Client: The target is a DUF3224 domain-containing protein from Hyphomicrobiales: MTLYRYHLEFDGKVSPQDDMGEQMGIEAEAKVGPGFDAAIGAEGTTAKFACLVMNDMDGSFTLQGEVTLAGGTLAVSTYRPSSLEESPDTTIQHGTAECRIDSGTGSFSGASGIVTFNFTVDEDARFTDLQTGLIFIG

The starting binder is a nanobody, with each chain numbered sequentially: QVQLQESGGGLVQAGGSLRLSCAGSGRTSSIIRWAWFRQAPGKEREFVSSIIRFPRYTVYRDSVKGRFTIARDNAANAVYLQMNSLKPEDTAVYYCAALSPREKKLYWGQGTQVTVSS

Predicted starting complex, target first:
Amino acid sequence: MTLYRYHLEFDGKVSPQDDMGEQMGIEAEAKVGPGFDAAIGAEGTTAKFACLVMNDMDGSFTLQGEVTLAGGTLAVSTYRPSSLEESPDTTIQHGTAECRIDSGTGSFSGASGIVTFNFTVDEDARFTDLQTGLIFIG
Amino acid sequence: QVQLQESGGGLVQAGGSLRLSCAGSGRTSSIIRWAWFRQAPGKEREFVSSIIRFPRYTVYRDSVKGRFTIARDNAANAVYLQMNSLKPEDTAVYYCAALSPREKKLYWGQGTQVTVSS
């Protein structure tokens, strides 16, 4: 059993994916810091995150997405509807999500585990996420 | 709780303009989406326009695109619908709605009548 860990700060953009603004796309990147396994990436390499978000009428959402790391990709999806929170700073929206790792490629073939999101979105569509991952192989 | 109050409706000749306002009170900081709907007699309530906060994004029913403009005033906790080039088929009661995801509720105003005479 191999365990990979990461914590990365993603920055990117949110964009509407339908005419009604119920589906949102996110594309974001992070620079890998020092001290991670080569499968996560060498310092200075770019990790990528992309997803589709489906907003519900009650203000919850689900997420299906992909994390791209140096060693391969991880497909992720929410366990259950996640929710957005009222922010003390009224210029931003914040929220969390817990995703399972559904599958992986390359160094992450056969992966399972969890990816968690702690994020904000502002009115100019800037997405910022403190993302952590636990990736189990074998 | 959020309470919504529309104003600005009235009678206008075809080709004229009106500006609807919707003022929010209560926990308005939690609103992420403001919308306008309308209902003509004997018809179902239909979507007109909305404005989303995060990200800032506006949506219009096709039949009003280019004629109606939705705008939000953060300081006033209000949303407006500027309606230009009005047609008799725009005649309806116009309702303001707001989505509060933390309260998991869609709030509605009481409505304001818009009548466009030919």

How does it sit?

Consultant: Its CDR2 loop makes much of the contact. Binder Phe54 lies against target Thr91 to Gln93 and Val121 to Glu123, while binder Pro55 meets target Val14, Met24 and Ala125. Binder Arg53 and Arg56 form salt bridges with target Glu123. CDR1 reaches target Met20 and Glu86, and CDR3 meets target Asp58, Gly59, Glu85 and Glu86. The site is acidic, with nonpolar patches. All structures and outcomes here are computed, without experimental confirmation.

Client: Should the binder replacement P55K count as a gain in binding?

Consultant: No, it is predicted to lose binding heavily. Binder Pro55 rests on a nonpolar patch, and with lysine the nanobody cannot be placed reliably. The patch may disfavor a charge, or the loop may need proline's rigidity. The starting design remains the baseline, the best so far, on which the next step builds.

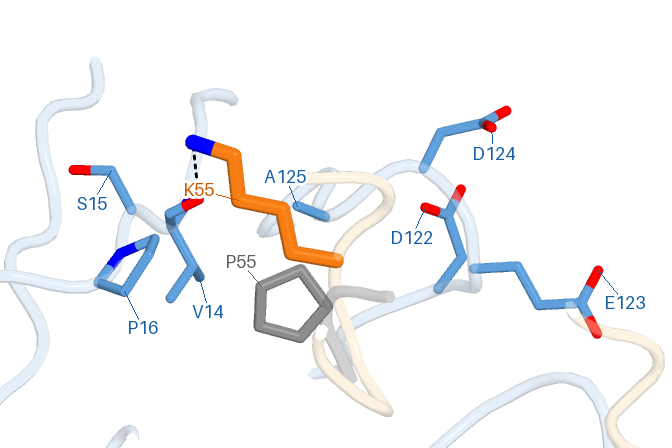
P55K near target Val14, Pro16 and Ala125, with the old side chain gray, the new one orange and target residues blue. These views use one predicted model apiece and draw its polar contacts as dashes; the discussion ignores those that don't recur across predictions.

Client: Does the nanobody bind better with P101L?

Consultant: Yes, predicted binding is better. Binder Pro101 touches target Gly59, whereas leucine reaches target Leu84 and Glu85. Binder Leu99 also picks up target Met57, and binder Pro55 trades target Val14 for Pro16. Added nonpolar contact plausibly explains the gain. P101L enters the baseline.

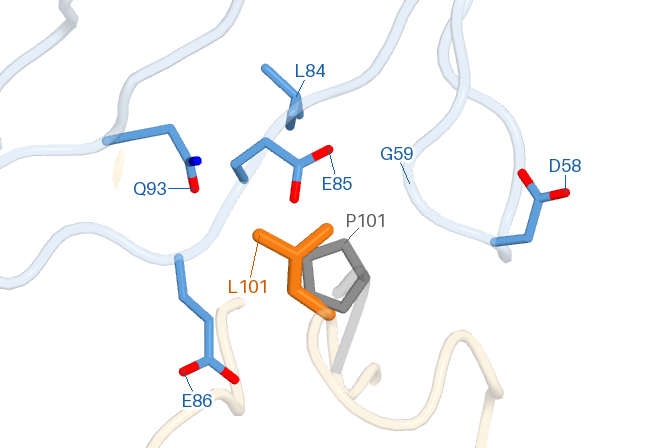
P101L with target Gly59, Leu84 and Glu85.

Client: Could R56E, Y57D and L99M give a tighter hold?

Consultant: No, the expected hold is far looser, with no dependable arrangement. In the baseline, binder Arg56 pairs with target Glu123 and Asp124, while binder Tyr57 and Leu99 touch target Pro16 and Met57, respectively. An acidic surface probably repels the new carboxylates, though this step cannot apportion blame.

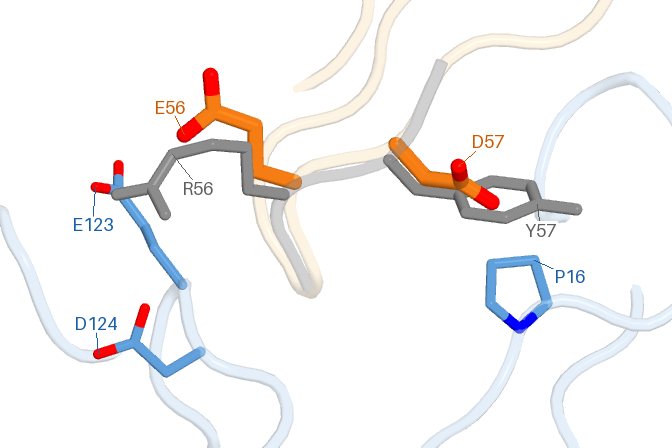
R56E and Y57D with target Pro16, Glu123 and Asp124.

Client: Say what A35V, P55D and Y57W do to the interaction.

Consultant: They greatly loosen the modelled interaction and leave the placement uncertain. Beforehand, binder Ala35 has no steady contact, and binder Pro55 and Tyr57 share target Pro16. Aspartate may suit that nonpolar patch poorly, but the bulk of tryptophan or valine could matter too.

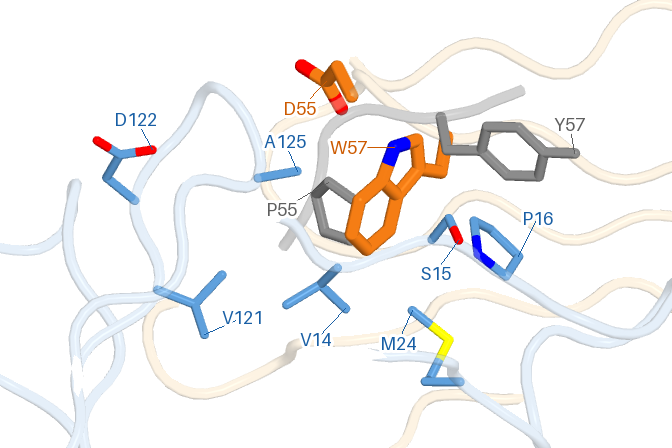
Y57W and P55D with target Pro16, Met24 and Ala125.

Client: Is the variant with I52E, L99V and L106M worse at binding than the baseline?

Consultant: Yes, it is predicted to be worse. Binder Ile52 grazes target Met20 and Gly21, and glutamate grazes target Met20 and Met24. Binder Val99 keeps target Met57, but binder Met106 only brushes it where leucine rests against it. A charge among methionines or thinner packing may outweigh new contacts with target Val14 and Glu123.

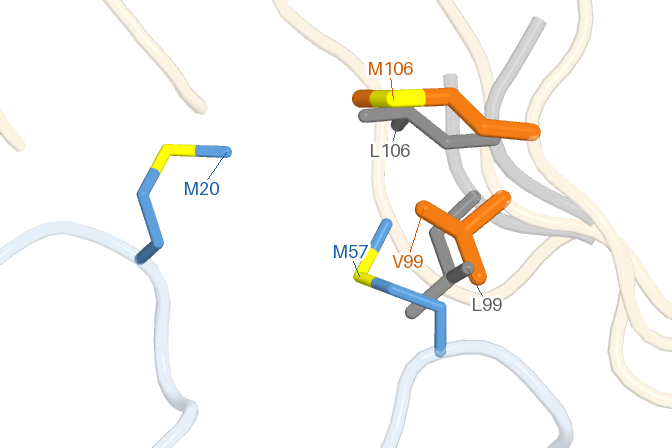
L99V and L106M with target Met20 and Met57.

Client: Do L101P, K104N and L106M make a gain-of-binding variant?

Consultant: No, the computed loss is large, and no trustworthy complex emerges. The step replaces binder Leu101, Lys104 and Leu106, which together cover target Met57, Asp58, Leu84 and Glu85. Undoing the helpful leucine probably contributes, as may removing a positive charge beside an aspartate.

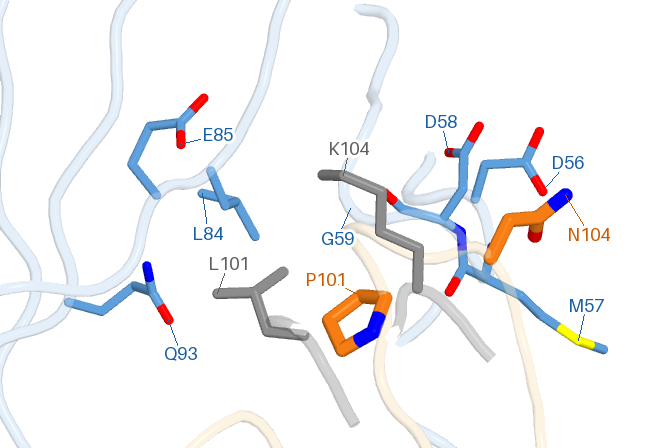
L101P and K104N overlaid on the earlier pose, with target Asp58, Leu84 and Glu85.

Client: Is the target bound better with R33H, P55M and V59H?

Consultant: No, far worse in the prediction. Baseline Arg33 hydrogen-bonds to the backbone of target Met20 and Gly21, binder Pro55 occupies its nonpolar patch, and binder Val59 touches target Asp19. The variant's position is too uncertain to show which change matters.

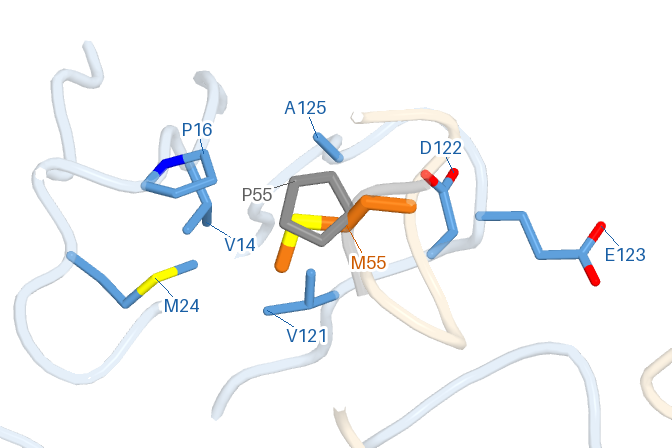
P55M with target Pro16, Met24 and Ala125.

Client: Could R33V alone tighten the hold?

Consultant: Yes, the predicted hold is tighter. Binder Val33 gives up arginine's hydrogen bonds and nestles against target Met20, while binder Ile52 gains target Pro16. A compact nonpolar group probably suits methionine better than a long charged one that is costly to shield from water. R33V joins P101L in the baseline.

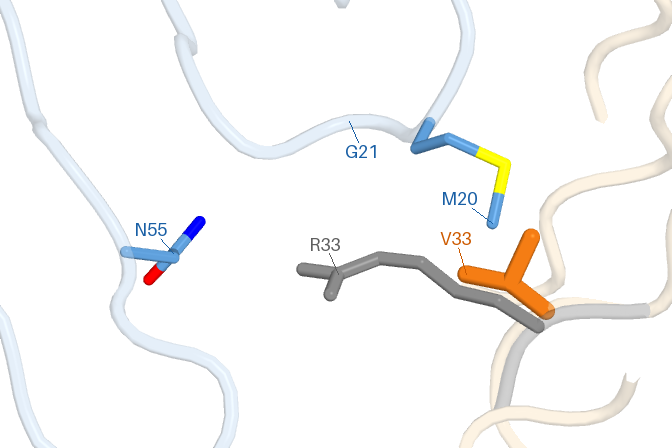
R33V with target Met20, Gly21 and Asn55.

Client: What does F54Y do to the interaction?

Consultant: Nothing notable; the modelled interaction holds. Binder Tyr54 adds a hydrogen bond to the backbone of target Thr90 and keeps most of the ring's contacts, but loses target Val121. These changes may cancel. The baseline keeps phenylalanine.

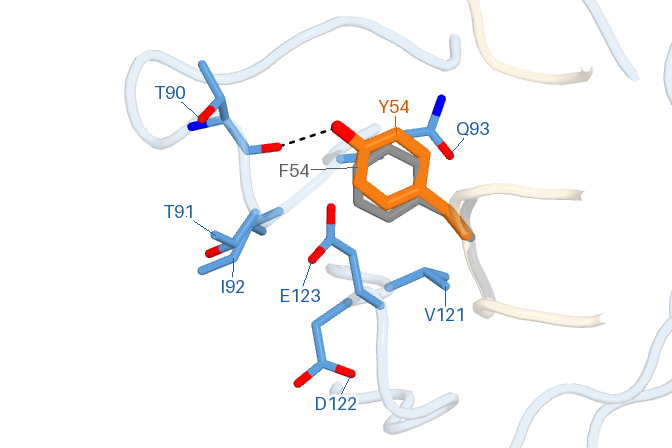
F54Y with target Thr90, Gln93 and Val121.

Client: Is F54Y combined with L99Y and K105R worse than the baseline?

Consultant: No, it is predicted to bind better. Binder Tyr99 keeps leucine's contact with target Met57 and adds hydrogen bonds to the backbone of target Met57 and Gly59. Binder Tyr54 behaves as before, and binder Arg105, like lysine, only skims target Met57. Tyr99 looks the likeliest contributor, but this step does not isolate it. All three replacements enter the baseline.

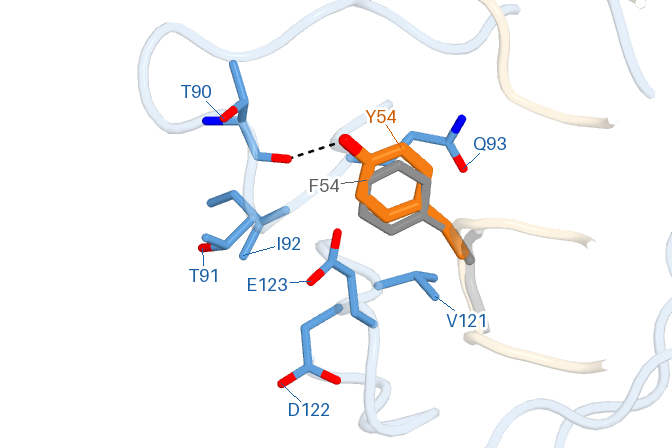
F54Y with target Thr90, Ile92 and Glu123.

Client: Should R53K, Y57S and Y99L be considered a gain?

Consultant: No, predicted binding falls sharply. Binder Lys53 keeps the hydrogen bond to target Thr90 but lacks arginine's salt bridge to target Glu123. Binder Ser57 scarcely reaches target Pro16, binder Leu99 cannot make tyrosine's hydrogen bonds, and binder Ser30 loses packing against target Glu86. Several losses may add up.

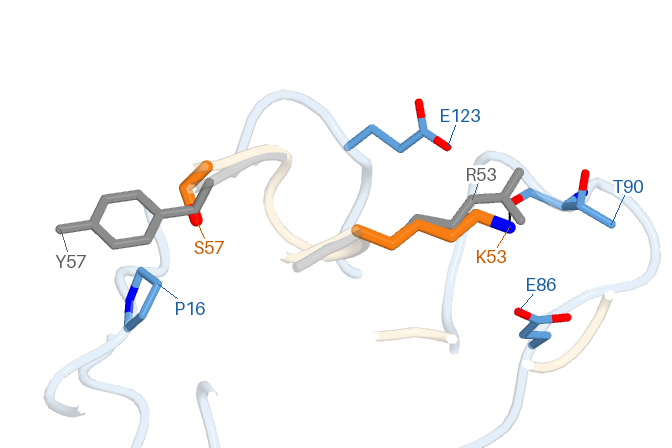
R53K and Y57S with target Pro16, Thr90 and Glu123.

Client: Does the nanobody bind better with Y99E?

Consultant: No, it is expected to bind far worse. Tyrosine's contacts with target Met57 and Gly59 disappear, and the nanobody sits differently, with binder Glu99 against the like charge of target Glu22. Glutamate apparently cannot replace a ring that offers both nonpolar surface and a hydrogen-bond donor.

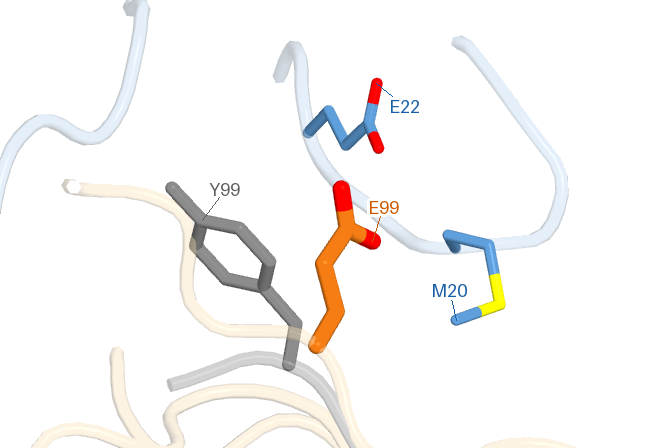
Y99E with target Met20 and Glu22, the earlier binder overlaid on the variant's pose.

Client: Could V33I, R53K and Y57S strengthen the hold?

Consultant: No, the computed hold is much looser. Binder Ile33 still touches target Met20, although binder Ile52 no longer packs there. Again, binder Lys53 lacks the salt bridge and binder Ser57 hardly meets target Pro16. Two large losses share R53K and Y57S, which casts suspicion on that pair without separating them.

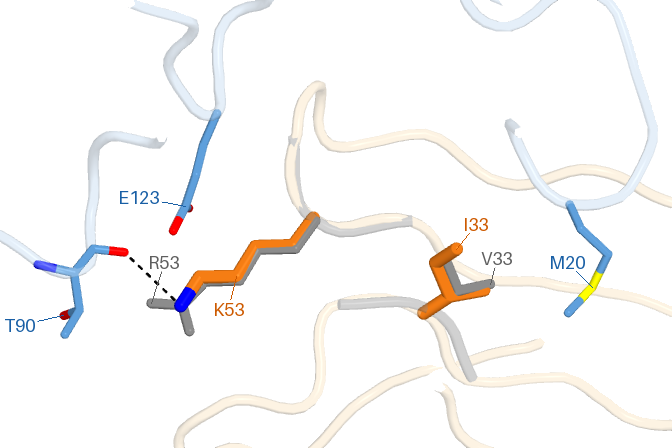
R53K and V33I with target Met20, Thr90 and Glu123.

Client: Say how R53F, Y54V and L106W affect the interaction.

Consultant: They are predicted to loosen it severely, leaving no reliable placement. The binder loses the Arg53 charge facing target Glu123 and the Tyr54 ring lying along target Thr91 to Gln93. Tryptophan also adds bulk where binder Leu106 meets target Met57. Any of these could contribute.

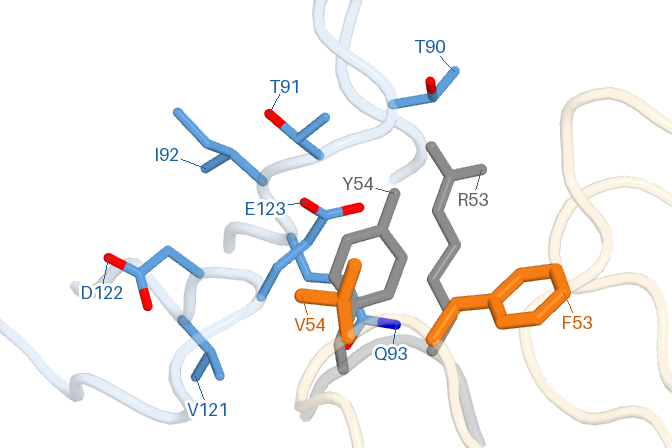
Y54V and R53F with target Thr90, Gln93 and Glu123.

Client: Is P55M alone worse at binding than the baseline?

Consultant: Yes, far worse by prediction, with no settled arrangement. Binder Pro55 fits against target Pro16, Met24 and Ala125. Methionine is nonpolar too, so charge cannot explain every loss at this position. Proline's compact shape or its restraint on the loop is a more consistent inference.

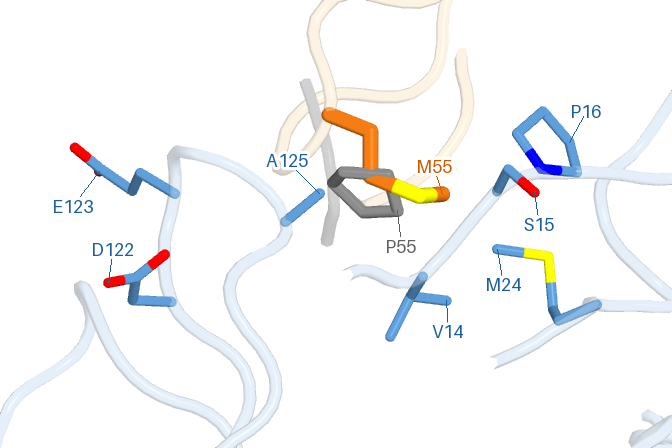
P55M with target Val14, Pro16, Met24 and Ala125.

Client: Would S30A, S50N and Y57R count as a gain in binding?

Consultant: No, they bring a large predicted loss, and the new contacts are uncertain. In the baseline, binder Ser30 hydrogen-bonds to target Glu86, binder Ser50 to the backbone of target Asp19, and binder Tyr57 leans on target Pro16. Alanine removes a hydroxyl, asparagine may crowd its site, and arginine may substitute poorly for the ring.

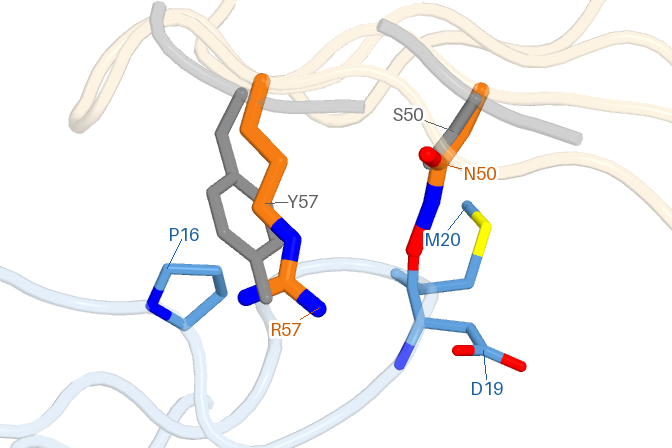
S50N and Y57R with target Pro16, Asp19 and Met20.

Client: Is binding better with Y99L alone?

Consultant: No, modelled binding is worse. Binder Leu99 still touches target Met57 but loses the hydrogen bonds to the backbone of target Met57 and Gly59. Binder Ser30 also loses its hydrogen bond to target Glu86. This isolates a benefit from tyrosine, probably through its hydroxyl, and the baseline keeps it.

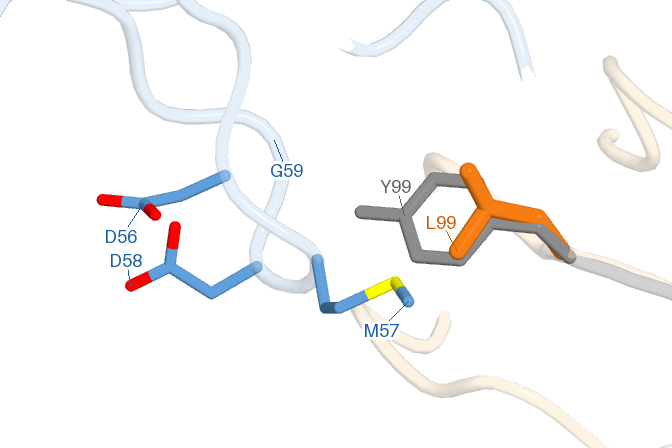
Y99L with target Met57, Asp58 and Gly59.

Client: Which design is best overall?

Consultant: The one carrying R33V, F54Y, L99Y, P101L and K105R, with a confidently modelled interface and far better predicted binding than the start: QVQLQESGGGLVQAGGSLRLSCAGSGRTSSIIVWAWFRQAPGKEREFVSSIIRYPRYTVYRDSVKGRFTIARDNAANAVYLQMNSLKPEDTAVYYCAAYSLREKRLYWGQGTQVTVSS

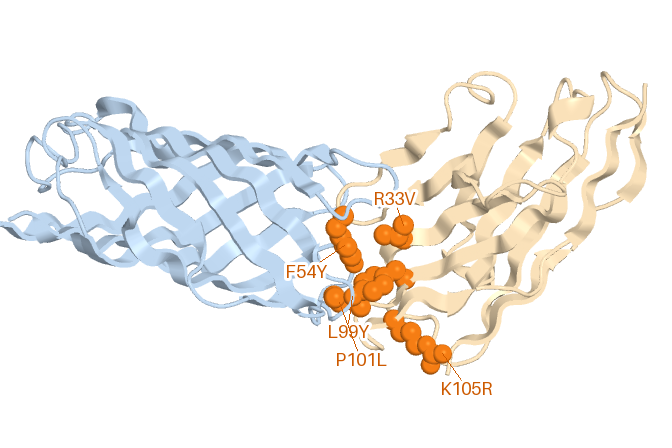
The final complex, with the target pale blue, the binder pale orange and side chains differing from the start as orange spheres.

Client: What does this target want from a binder?

Consultant: The predictions favor nonpolar contact on its methionines and leucine, supported by hydrogen bonds to its backbone. Single replacements give the clearest evidence: compact binder Val33 against target Met20, binder Leu101 against target Leu84, binder Tyr99 at target Met57 and Gly59, and rigid binder Pro55 on the patch around target Met24.

Combined steps suggest, less firmly, keeping binder Arg53 and Arg56 beside target Glu123, binder Tyr57 on target Pro16, and an aromatic ring at binder position 54, where phenylalanine and tyrosine fare alike. K105R has no demonstrated benefit of its own. The predictions disfavor replacing binder Pro55, shrinking the contacting rings, or adding negative charge against this already acidic surface.